# Edge-Strand Pairing Against a Burkholderia Hemagglutinin Repeat Protein

The target is a hemagglutinin repeat-containing protein from Burkholderia, and the sequence below may be one domain of it. The binder is a minibinder of 65 residues.

Target sequence: DVNLNAVRQSSQDAVKWDARNHAEHSASIDTGTQIATGGNLAIVAGHDVNATAAYANAQGAIGVSAGHDVNLNAGEQSASANDEHYHKENGFLSSKSTHTIDSSSYTNAVGTTLSGNSVAVQAGNDLTAKAATIAATNDVSLSAGHDLTVTAGDTASSEYHYKDVKKSGLGSAGAGISYGTNQTIDT

Starting binder sequence: EPRLLATLRVRPGRDNTYSARVPTPDGRLLTVRWRSARRTDDRTVSVHLLPDGRYAVALPARRRQ

Backbone model:
């Protein structure tokens, strides 16, 4: 087998002052083999070729050949953030508070890229490609002895935003003396 | 940012071989071939121009992903 594996690089940080004032971030990315050549590139295995999140750029031809399977696999890239903040300001006979929560996350596929003047991929049995990019100036040829399967990469994201503002105090309407509480909630 | 150049519907040949020739903006022909023992209906191939001047070839994803 020829295995071009990815390594996962990640980071996390968190800062907390109290239960309603904290921030958390994370990020992760799979990084695969990177090859750049001014000539041709040949990847040949007697049995399987397995590549995850690989990047190959050749000025000439790229050839990938496996006696059995070629698997062009996807890695993953993701990040998330969570930020909660609460602040209250007090004045003479008045107050204002602001409470926010902002969360987001995403994940994307990191596919294998084969870019050359021509690209040929040949598998004796199955050729499977997930989120792969095959780019050429000239010819592209993909051959499988049994199944040729192409799938899209998975993508997901989410966001959540919350904002609550409360105001209380005398004279909040500006005419005469009054006391009241106003609240605005945005999401 | 990739730019879509062409989308072609390709019929399989006798040997379950799909072949398409795609005219490029500079007057050349990009040849795309693929073969699988398991023959299906007509297949769509799309070609995008990449920022580096190369042509990315996309075959449709299988419906049962």
């Amino acid at each position: 087998d020829v295995n071009l594996n990815a390594v996962r690089q990640s980071s996390q940080d968190a800062v907390k002052w109290d239960a309603r004032n904290h921030a958390e971030h994370s990020a992760s990315i799979d990084t695969g083999t990177q090859i750049a050549t001014g000539g041709n590139l040949a990847i040949v295995a007697g049995h399987d070729v397995n590549a995850t999140a690989a990047y190959a750029n050749a000025q000439g031809a790229i050839g990938v050949s496996a006696g059995h399977d070629v698997n062009l696999n996807a890695g993953e890239q993701s990040a998330s953030a969570n930020d909660e903040h609460y602040h209250k300001e007090n004045g003479f006979l008045s107050s204002k508070s602001t409470h926010t929560i902002d969360s987001s996350s995403y994940t994307n596929a990191v596919g294998t890229t084969l870019s050359g003047n021509s690209v040929a991929v040949q598998a004796g049995n199955d050729l499977t490609a997930k989120a792969a990019t095959i780019a050429a100036t000239n010819d592209v040829s993909l051959s499988a002895g049994h199944d040729l399967t192409v799938t899209a990469g998975d993508t997901a994201s989410s966001e959540y935003h919350y904002k609550d503002v409360k105001k209380s105090g005398l004279g909040s309407a500006g005419a005469g003396i009054s006391y009241g509480t106003n609240q605005t909630i945005d999401t | 940012e990739p730019r879509l150049l062409a989308t072609l519907r390709v019929r399989p040949g006798r040997d379950n071989t799909y072949s398409a020739r795609v005219p490029t903006p500079d007057g050349r022909l990009l040849t795309v071939r693929w073969r699988s023992a398991r023959r299906t209906d007509d297949r769509t191939v799309s070609v995008h121009l990449l920022p580096d001047g190369r042509y990315a070839v996309a075959l449709p994803a299988r419906r049962r992903q």

Structures and outcomes alike were computed here; no affinity was measured, so whether any of these designs really binds is unknown.

## The site and the starting interface

The target offered mostly β-strand surface, with a few loops at its margins. Two binder strands lined up along it. In strand 3, the backbones of binder Thr31, Arg33 and Arg35 hydrogen-bonded with the backbones of target Val140, Leu142 and Ala144. In strand 5, binder Tyr55 and Val57 did the same with target Ala136 and Ile134.

Side chains filled in around this framework. Binder Leu30 sat against target Asn138, binder Trp34 covered target Leu142 and Leu148, and binder Tyr55 rested on target Thr137. Binder Leu59 lay on target Val150. The side chain of binder Arg54 hydrogen-bonded with target Asn57 and Ser115, while binder Arg38 formed a salt bridge with target Asp147.

Each variant below is compared with the parent sequence, meaning the best design up to that point. A mutation was carried forward only when predicted binding improved.

## p.Arg43Trp + p.Thr44Val

This variant replaced two neighboring residues in binder strand 4, and its predicted binding was improved. It became the new parent sequence. Neither original residue had a lasting contact with the target. The new Trp43 lay against target Leu148, whereas Val44 still touched nothing there. Binder Val32 also gained contact with target Val140. A likely reason is that a large aromatic side chain suits a greasy leucine better than a charged arginine does, although the two mutations arrived together and their shares cannot be separated here.

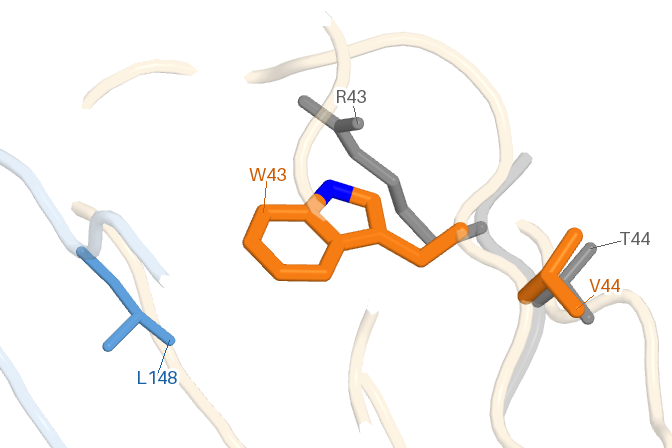
p.Arg43Trp + p.Thr44Val near target Leu148, with the old side chains in gray, the new ones in orange and the target residue in blue. The close-ups each come from a single predicted structure, whose polar contacts are dashed; the text counts only contacts that most of the models share.

## p.Leu30Ile

Exchanging one aliphatic residue for another at binder position 30, in strand 3, was predicted to diminish binding strongly. The parent sequence stayed as it was. Leu30 had rested on target Asn138; Ile30 made only marginal contact with target Thr137, Asn138 and Asp139. Some contacts appeared elsewhere, including a hydrogen bond from the backbone of binder Thr31 to target Asp139, but binder Arg54 lost its packing against target Ser115. Isoleucine is as hydrophobic as leucine, so the difference probably lies in side-chain shape.

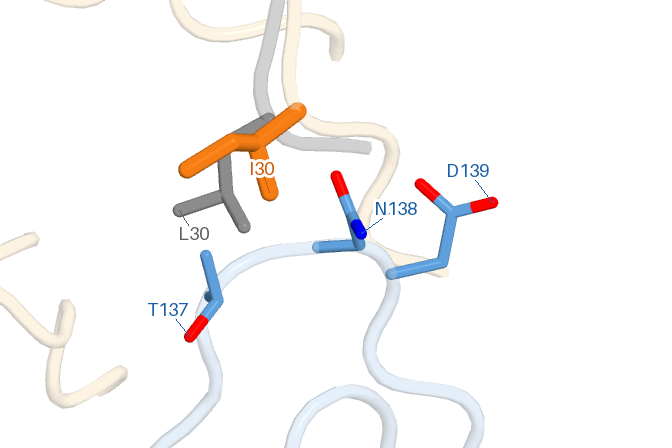
p.Leu30Ile beside target Thr137, Asn138 and Asp139.

## p.Ser36Glu + p.Ala37Ser

With these two mutations, at the end of binder strand 3 and the start of the following loop, predicted binding was strongly reduced, and the parent sequence was kept. The Ser36 side chain had hydrogen-bonded to the backbone of target Leu148. Glu36 lost that bond and sat near target Asp147, which carries the same negative charge. Ser37 kept the backbone pairing with target His146 and added a side-chain hydrogen bond to that residue's backbone, yet the neighboring binder Arg38 lost its own backbone bond with His146. Charge repulsion at position 36 is a plausible cause, but the pair was never split.

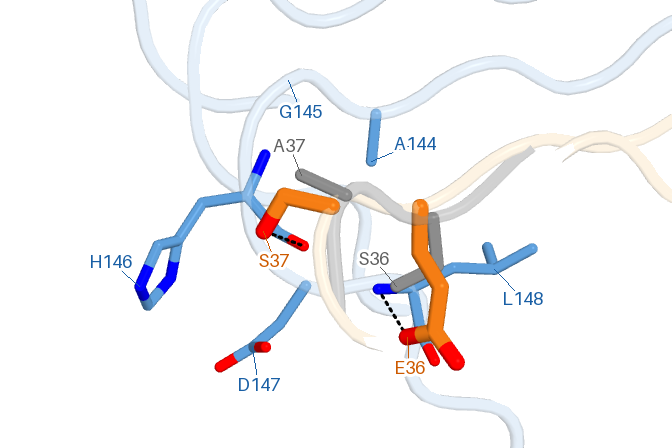
p.Ser36Glu + p.Ala37Ser with target Ala144, Gly145, His146, Asp147 and Leu148.

## p.Ser36Phe + p.Arg54Leu

This variant changed binder strand 3 and strand 5 at once, and its predicted binding was strongly reduced. Neither mutation was carried forward. In the parent sequence, the Ser36 side chain bonded to the backbone of target Leu148, and Arg54 held a dense network: hydrogen bonds to target Asn57 and Ser115, others to the backbones of Ala58, Ser115 and Gly116, and packing against Ala136. The model did not settle on a reliable interface for the variant, so its new contacts cannot be read. Leucine cannot replace arginine's hydrogen bonds, which may have contributed, but the effects of the two mutations remain entangled.

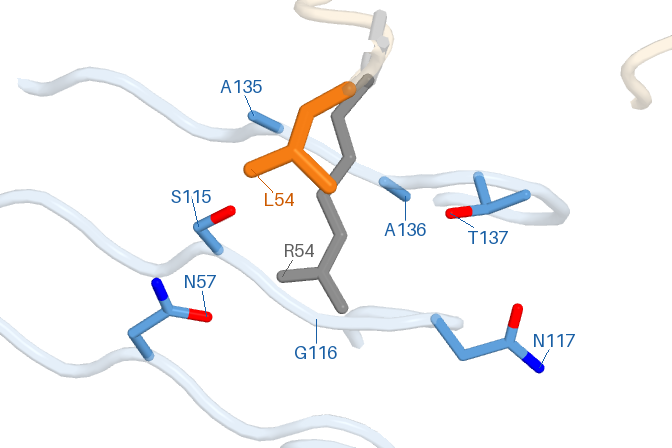
p.Arg54Leu, with the variant laid onto the earlier design's pose, near target Asn57, Ser115, Gly116, Asn117, Ala135, Ala136 and Thr137.

## p.Trp43Val

Replacing the tryptophan in binder strand 4 with valine was predicted to diminish binding strongly, so Trp43 remained in the parent sequence. The tryptophan had covered target Leu148, and Val43 made no lasting contact with the target. The side chain of binder Arg35 also lost its hydrogen bond to the backbone of target Ala144, while binder Arg62 gained a backbone pairing with target Val150. Valine is hydrophobic too, so the shortfall was probably one of size.

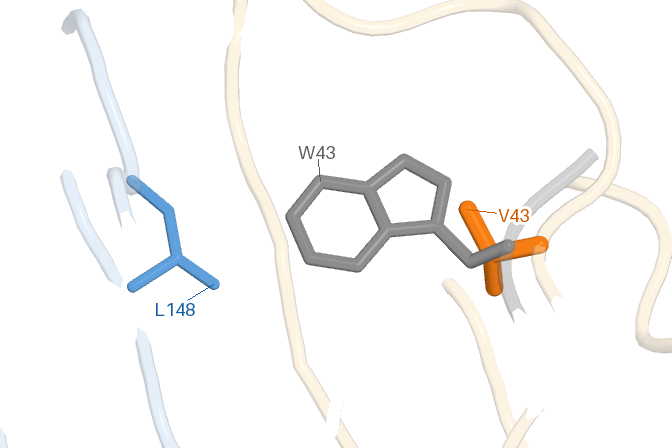
p.Trp43Val near target Leu148.

## p.Trp34Val

Here the other tryptophan facing the target, in the middle of binder strand 3, became valine. Predicted binding was reduced, though less severely than with p.Trp43Val, and the parent sequence did not change. Trp34 had spread over target Leu142 and Leu148, while Val34 only grazed both. Binder Val32 lost its contact with target Val140, and binder Arg33 picked up one with target Ser141. The smaller side chain presumably left part of the hydrophobic surface uncovered.

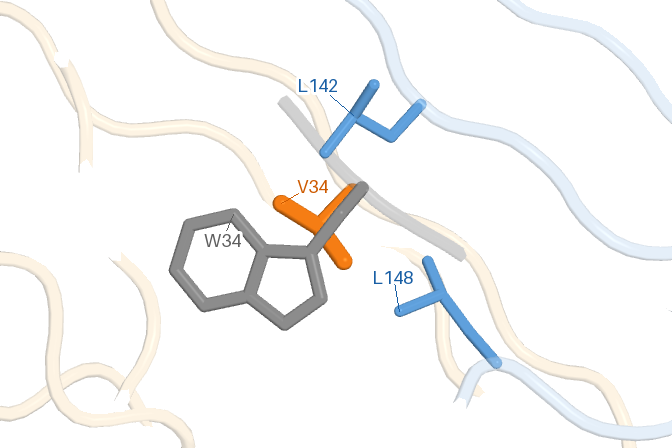
p.Trp34Val with target Leu142 and Leu148.

## p.Ala56Ile

At binder position 56, in strand 5, the small alanine was exchanged for a branched, bulkier isoleucine, and predicted binding was strongly reduced. Ala56 stayed in the parent sequence. It had touched target Thr133, Ile134 and Ala135 only lightly, between two binder residues whose backbones paired with the target. The variant gave no trustworthy interface, so the fate of those contacts is unknown. One inference is that there was little room for extra bulk so close to the paired strands.

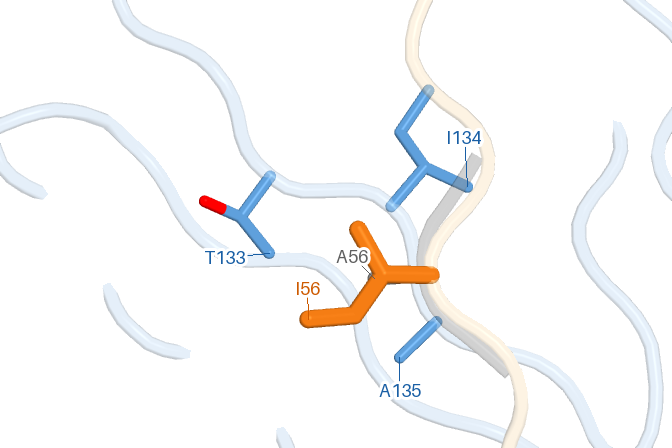
p.Ala56Ile beside target Thr133, Ile134 and Ala135.

## p.Tyr55Val

Trimming this binder strand 5 tyrosine to valine was predicted to diminish binding strongly, and the mutation was dropped. The backbone pairing with target Ala136 survived. What disappeared was the aromatic side chain's packing on target Thr137. Other contacts went too: the hydrogen bond from binder Arg28 to target Asn138, the one from the side chain of binder Arg35 to the backbone of target Ala144, and the packing of binder Arg54 on target Ser115. New contacts from binder Thr31 and Trp43 did not make up for this in the prediction. Since the backbone bond persisted, the loss of side-chain size is the likelier explanation.

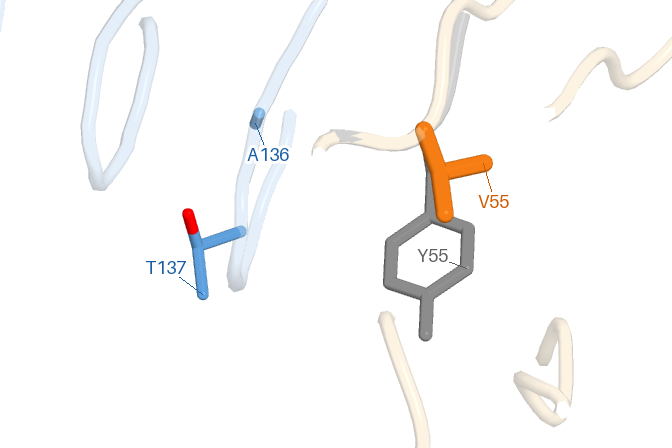
p.Tyr55Val with target Ala136 and Thr137.

## p.Leu30Gln

Position 30 of the binder was changed again, this time to a polar residue, and predicted binding was strongly reduced. The parent sequence kept Leu30. That leucine rested on target Asn138, where a glutamine might have looked like a natural polar partner. The model, however, gave no dependable placement for the variant, so no replacement contact can be described. The polar amide may have been a poor substitute for leucine's hydrophobic surface.

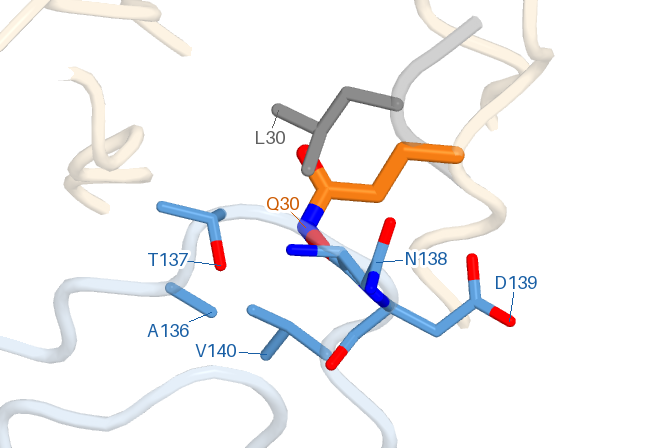
p.Leu30Gln near target Ala136, Thr137, Asn138, Asp139 and Val140.

## p.Leu59Asn

In the loop after binder strand 5, leucine gave way to asparagine, and the variant was predicted to bind much more weakly. Leu59 was retained. Both residues sat against target Val150, so contact alone did not distinguish them. Away from the mutation, the side chain of binder Arg35 lost its hydrogen bond to the backbone of target Ala144. A polar asparagine is probably a poorer match for a hydrophobic valine.

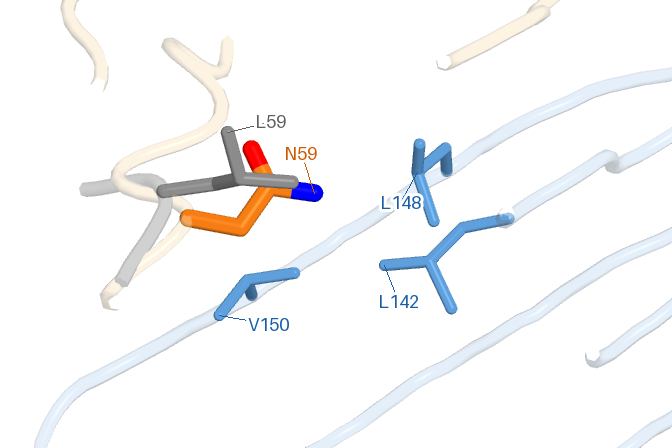
p.Leu59Asn with target Leu142, Leu148 and Val150.

## p.Thr31Arg

This mutation put a long, positively charged side chain into binder strand 3, and predicted binding was improved. Arg31 entered the new parent sequence. Thr31 had contributed a backbone pairing with target Val140. Arg31 kept it, added a backbone pairing with target Asn138, and lay against target Asp139. In exchange, the side chain of binder Arg28 lost its hydrogen bonds to target Asn138 and to the backbone of target Thr137. Attraction between the positive arginine and the negative aspartate offers a reasonable explanation.

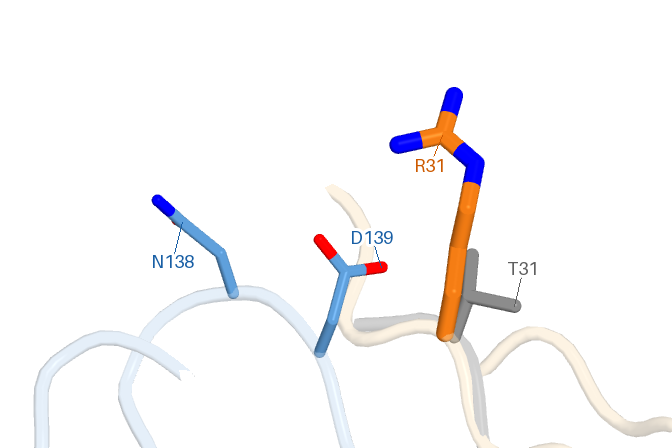
p.Thr31Arg beside target Asn138 and Asp139.

## p.Leu30Asp

Placing a negative charge at binder position 30, now next to Arg31, was predicted to diminish binding strongly. The parent sequence was unchanged. Leu30 still packed against target Asn138 before the mutation; afterward the interface was too uncertain to interpret. Aspartate is short and charged, and target Asp139 lies nearby, so both lost hydrophobic contact and repulsion are possible causes.

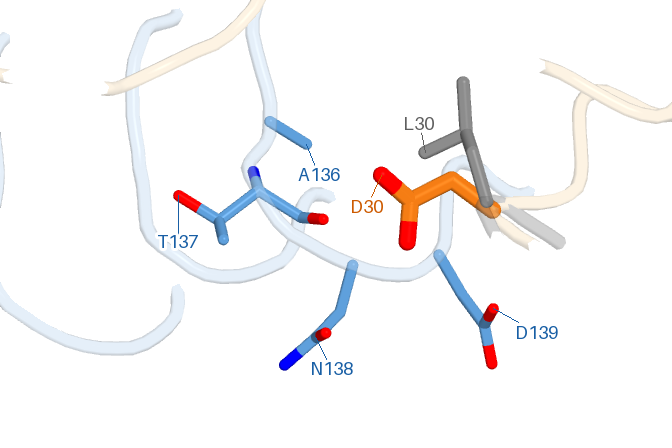
p.Leu30Asp near target Ala136, Thr137, Asn138 and Asp139.

## p.Arg39Asn

Swapping arginine for asparagine in the loop after binder strand 3 left predicted binding essentially unchanged, and the parent sequence kept Arg39. The arginine had no lasting contact with the target, and Asn39 merely brushed target Leu148. With so little at stake on either side of the swap, a neutral outcome is unsurprising.

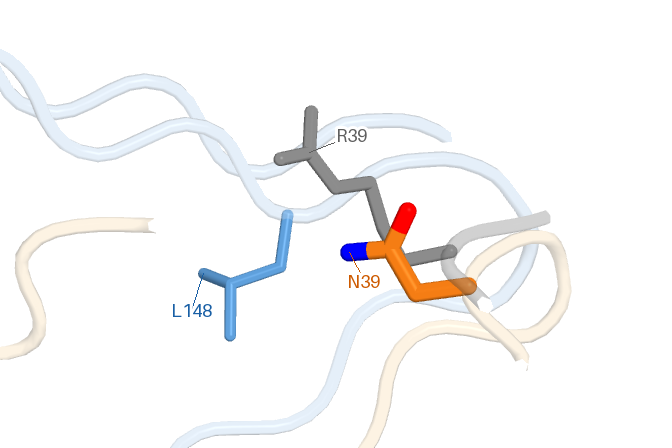
p.Arg39Asn near target Leu148.

## p.Leu30Ile, with Arg31 present

The leucine-to-isoleucine mutation was tried a second time, now beside Arg31 instead of Thr31. Predicted binding was again strongly reduced, and Leu30 stayed. In the earlier background, isoleucine had kept a marginal contact; here the model gave no interface firm enough to read. The new arginine therefore did not make position 30 more tolerant, which is consistent with a need for leucine's particular shape.

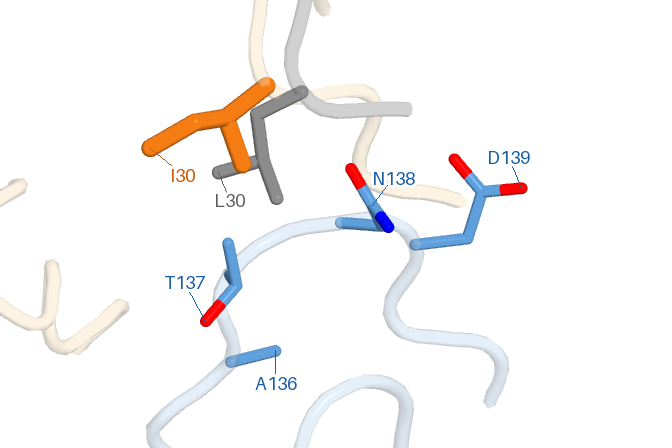
p.Leu30Ile near target Ala136, Thr137, Asn138 and Asp139.

## p.Trp43Phe + p.His48Arg

Two mutations in binder strand 4 were combined, and the variant's predicted binding was reduced. The parent sequence carried on without them. Trp43 had covered target Leu148, but Phe43 held no lasting contact with the target. Position 48 touched nothing on the target either as histidine or as arginine. The smaller ring at position 43 is the more visible change, though this variant alone cannot assign the loss.

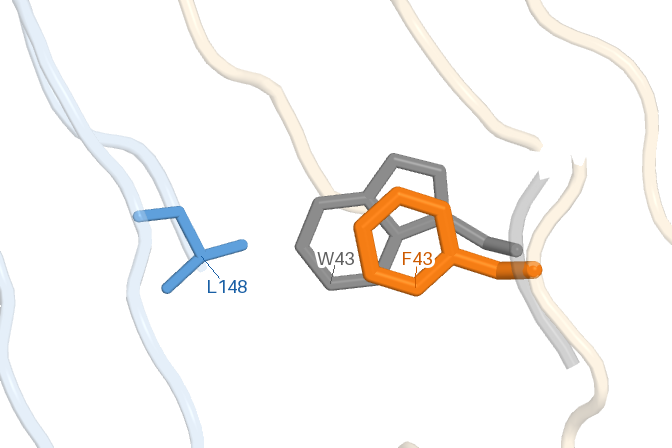
p.Trp43Phe, from the variant that also carried p.His48Arg, near target Leu148.

## p.Trp43Phe

On its own, the phenylalanine mutation also reduced predicted binding, so Trp43 was kept. Once more, the contact with target Leu148 disappeared. The side chains of binder Arg28 and Ser36 gained hydrogen bonds, to target Asn138 and to the backbone of target His146 respectively, without rescuing the prediction. This single mutation was enough to produce a loss, and because phenylalanine is aromatic too, tryptophan's greater size is the probable difference.

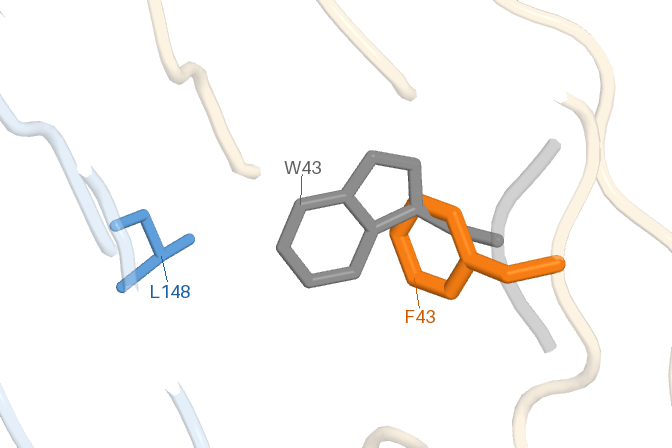
p.Trp43Phe near target Leu148.

## p.Leu30Lys

A positively charged lysine at binder position 30 was predicted to diminish binding strongly, and the parent sequence retained leucine. Leu30's packing on target Asn138 was the contact at risk, and the model returned no reliable arrangement to show what replaced it. Lysine is long enough to reach outward, but its charge may be costly where a hydrophobic side chain had been resting.

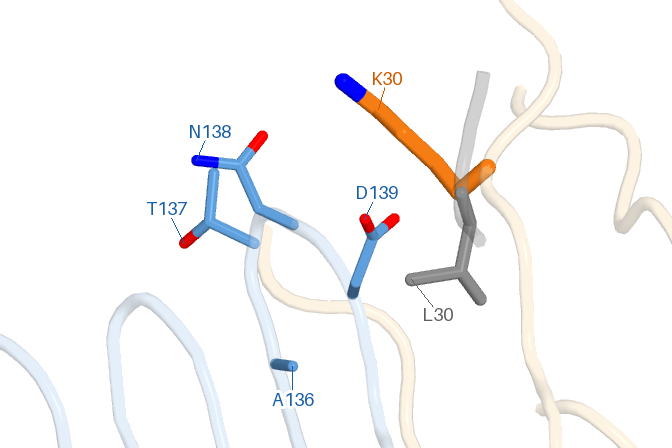
p.Leu30Lys near target Ala136, Thr137, Asn138 and Asp139.

## p.Leu8Arg

In binder strand 1, leucine was replaced by arginine, and the variant's predicted binding was improved. Arg8 was carried forward. Neither the old residue nor the new one had a lasting contact with the target, so the contacts do not explain the gain.

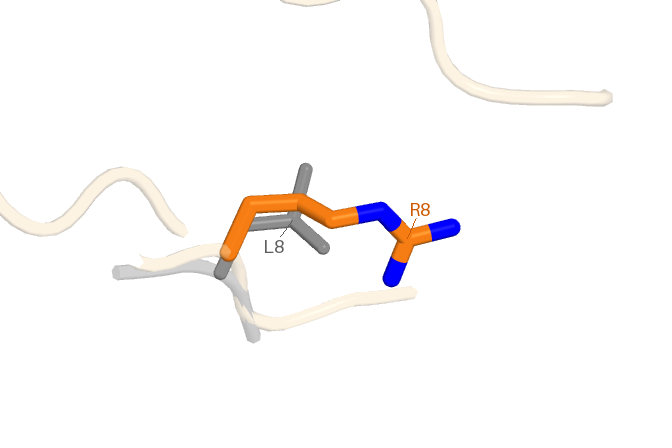
p.Leu8Arg, with no target residue close enough to be drawn.

## The complete design

The best design combined p.Leu8Arg, p.Thr31Arg, p.Arg43Trp and p.Thr44Val. Its predicted binding was greatly improved over the starting sequence, and its interface was modelled with confidence.

Final binder sequence: EPRLLATRRVRPGRDNTYSARVPTPDGRLLRVRWRSARRTDDWVVSVHLLPDGRYAVALPARRRQ

The backbone pairing of strands 3 and 5 was preserved. Binder Arg31 now formed a salt bridge with target Asp139, and the side chain of binder Arg28 hydrogen-bonded to target Asn138. Binder Trp43 still lay on target Leu148, alongside the contact from Trp34.

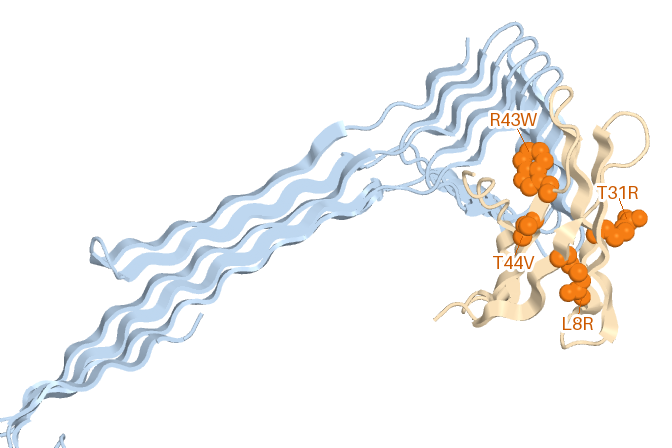
The whole final complex, with the target in pale blue, the binder in pale orange, and the side chains that differ from the start shown as orange spheres.

## What this target wants from a binder

The predictions favor a binder that first satisfies the target's exposed strand backbones, then chooses side chains to suit each patch. Binder strands 3 and 5 carried that pairing, but pairing alone was not enough: p.Tyr55Val kept its backbone bond and was still predicted to bind far more weakly.

Over target Leu142 and Leu148, the predictions favor large aromatic side chains. Tryptophan at binder position 43 outperformed both valine and phenylalanine, and at position 34 it outperformed valine, the only alternative tried. Tyrosine at position 55 likewise outperformed valine beside target Thr137. Leucine at position 59, against target Val150, was preferred to asparagine.

Binder position 30 was the least forgiving of those explored repeatedly. Isoleucine, glutamine, aspartate and lysine were all predicted to be much worse than leucine, so neither hydrophobicity alone nor a polar or charged group sufficed. Position 56 appears to want a small residue, though only isoleucine was tested against its alanine.

Charge should complement the target's acidic residues. Arginine at position 31 faced target Asp139 and improved the prediction, and binder Arg38 paired with target Asp147. Glutamate at position 36, near Asp147, appeared in a much weaker variant, but alongside another mutation, so the warning against negative charge there is tentative. Arg54's hydrogen bonds also look worth keeping, although its replacement was tested only together with a change at position 36.

Some positions teach less. Position 39 tolerated asparagine, Val44 was never tested apart from Trp43, and the benefit of Arg8 has no explanation in the contacts. Overall, the predictions favor keeping the paired strands, Leu30 and the broad aromatic cover, placing positive charge near the target's aspartates, and avoiding smaller replacements for the large side chains that face the target.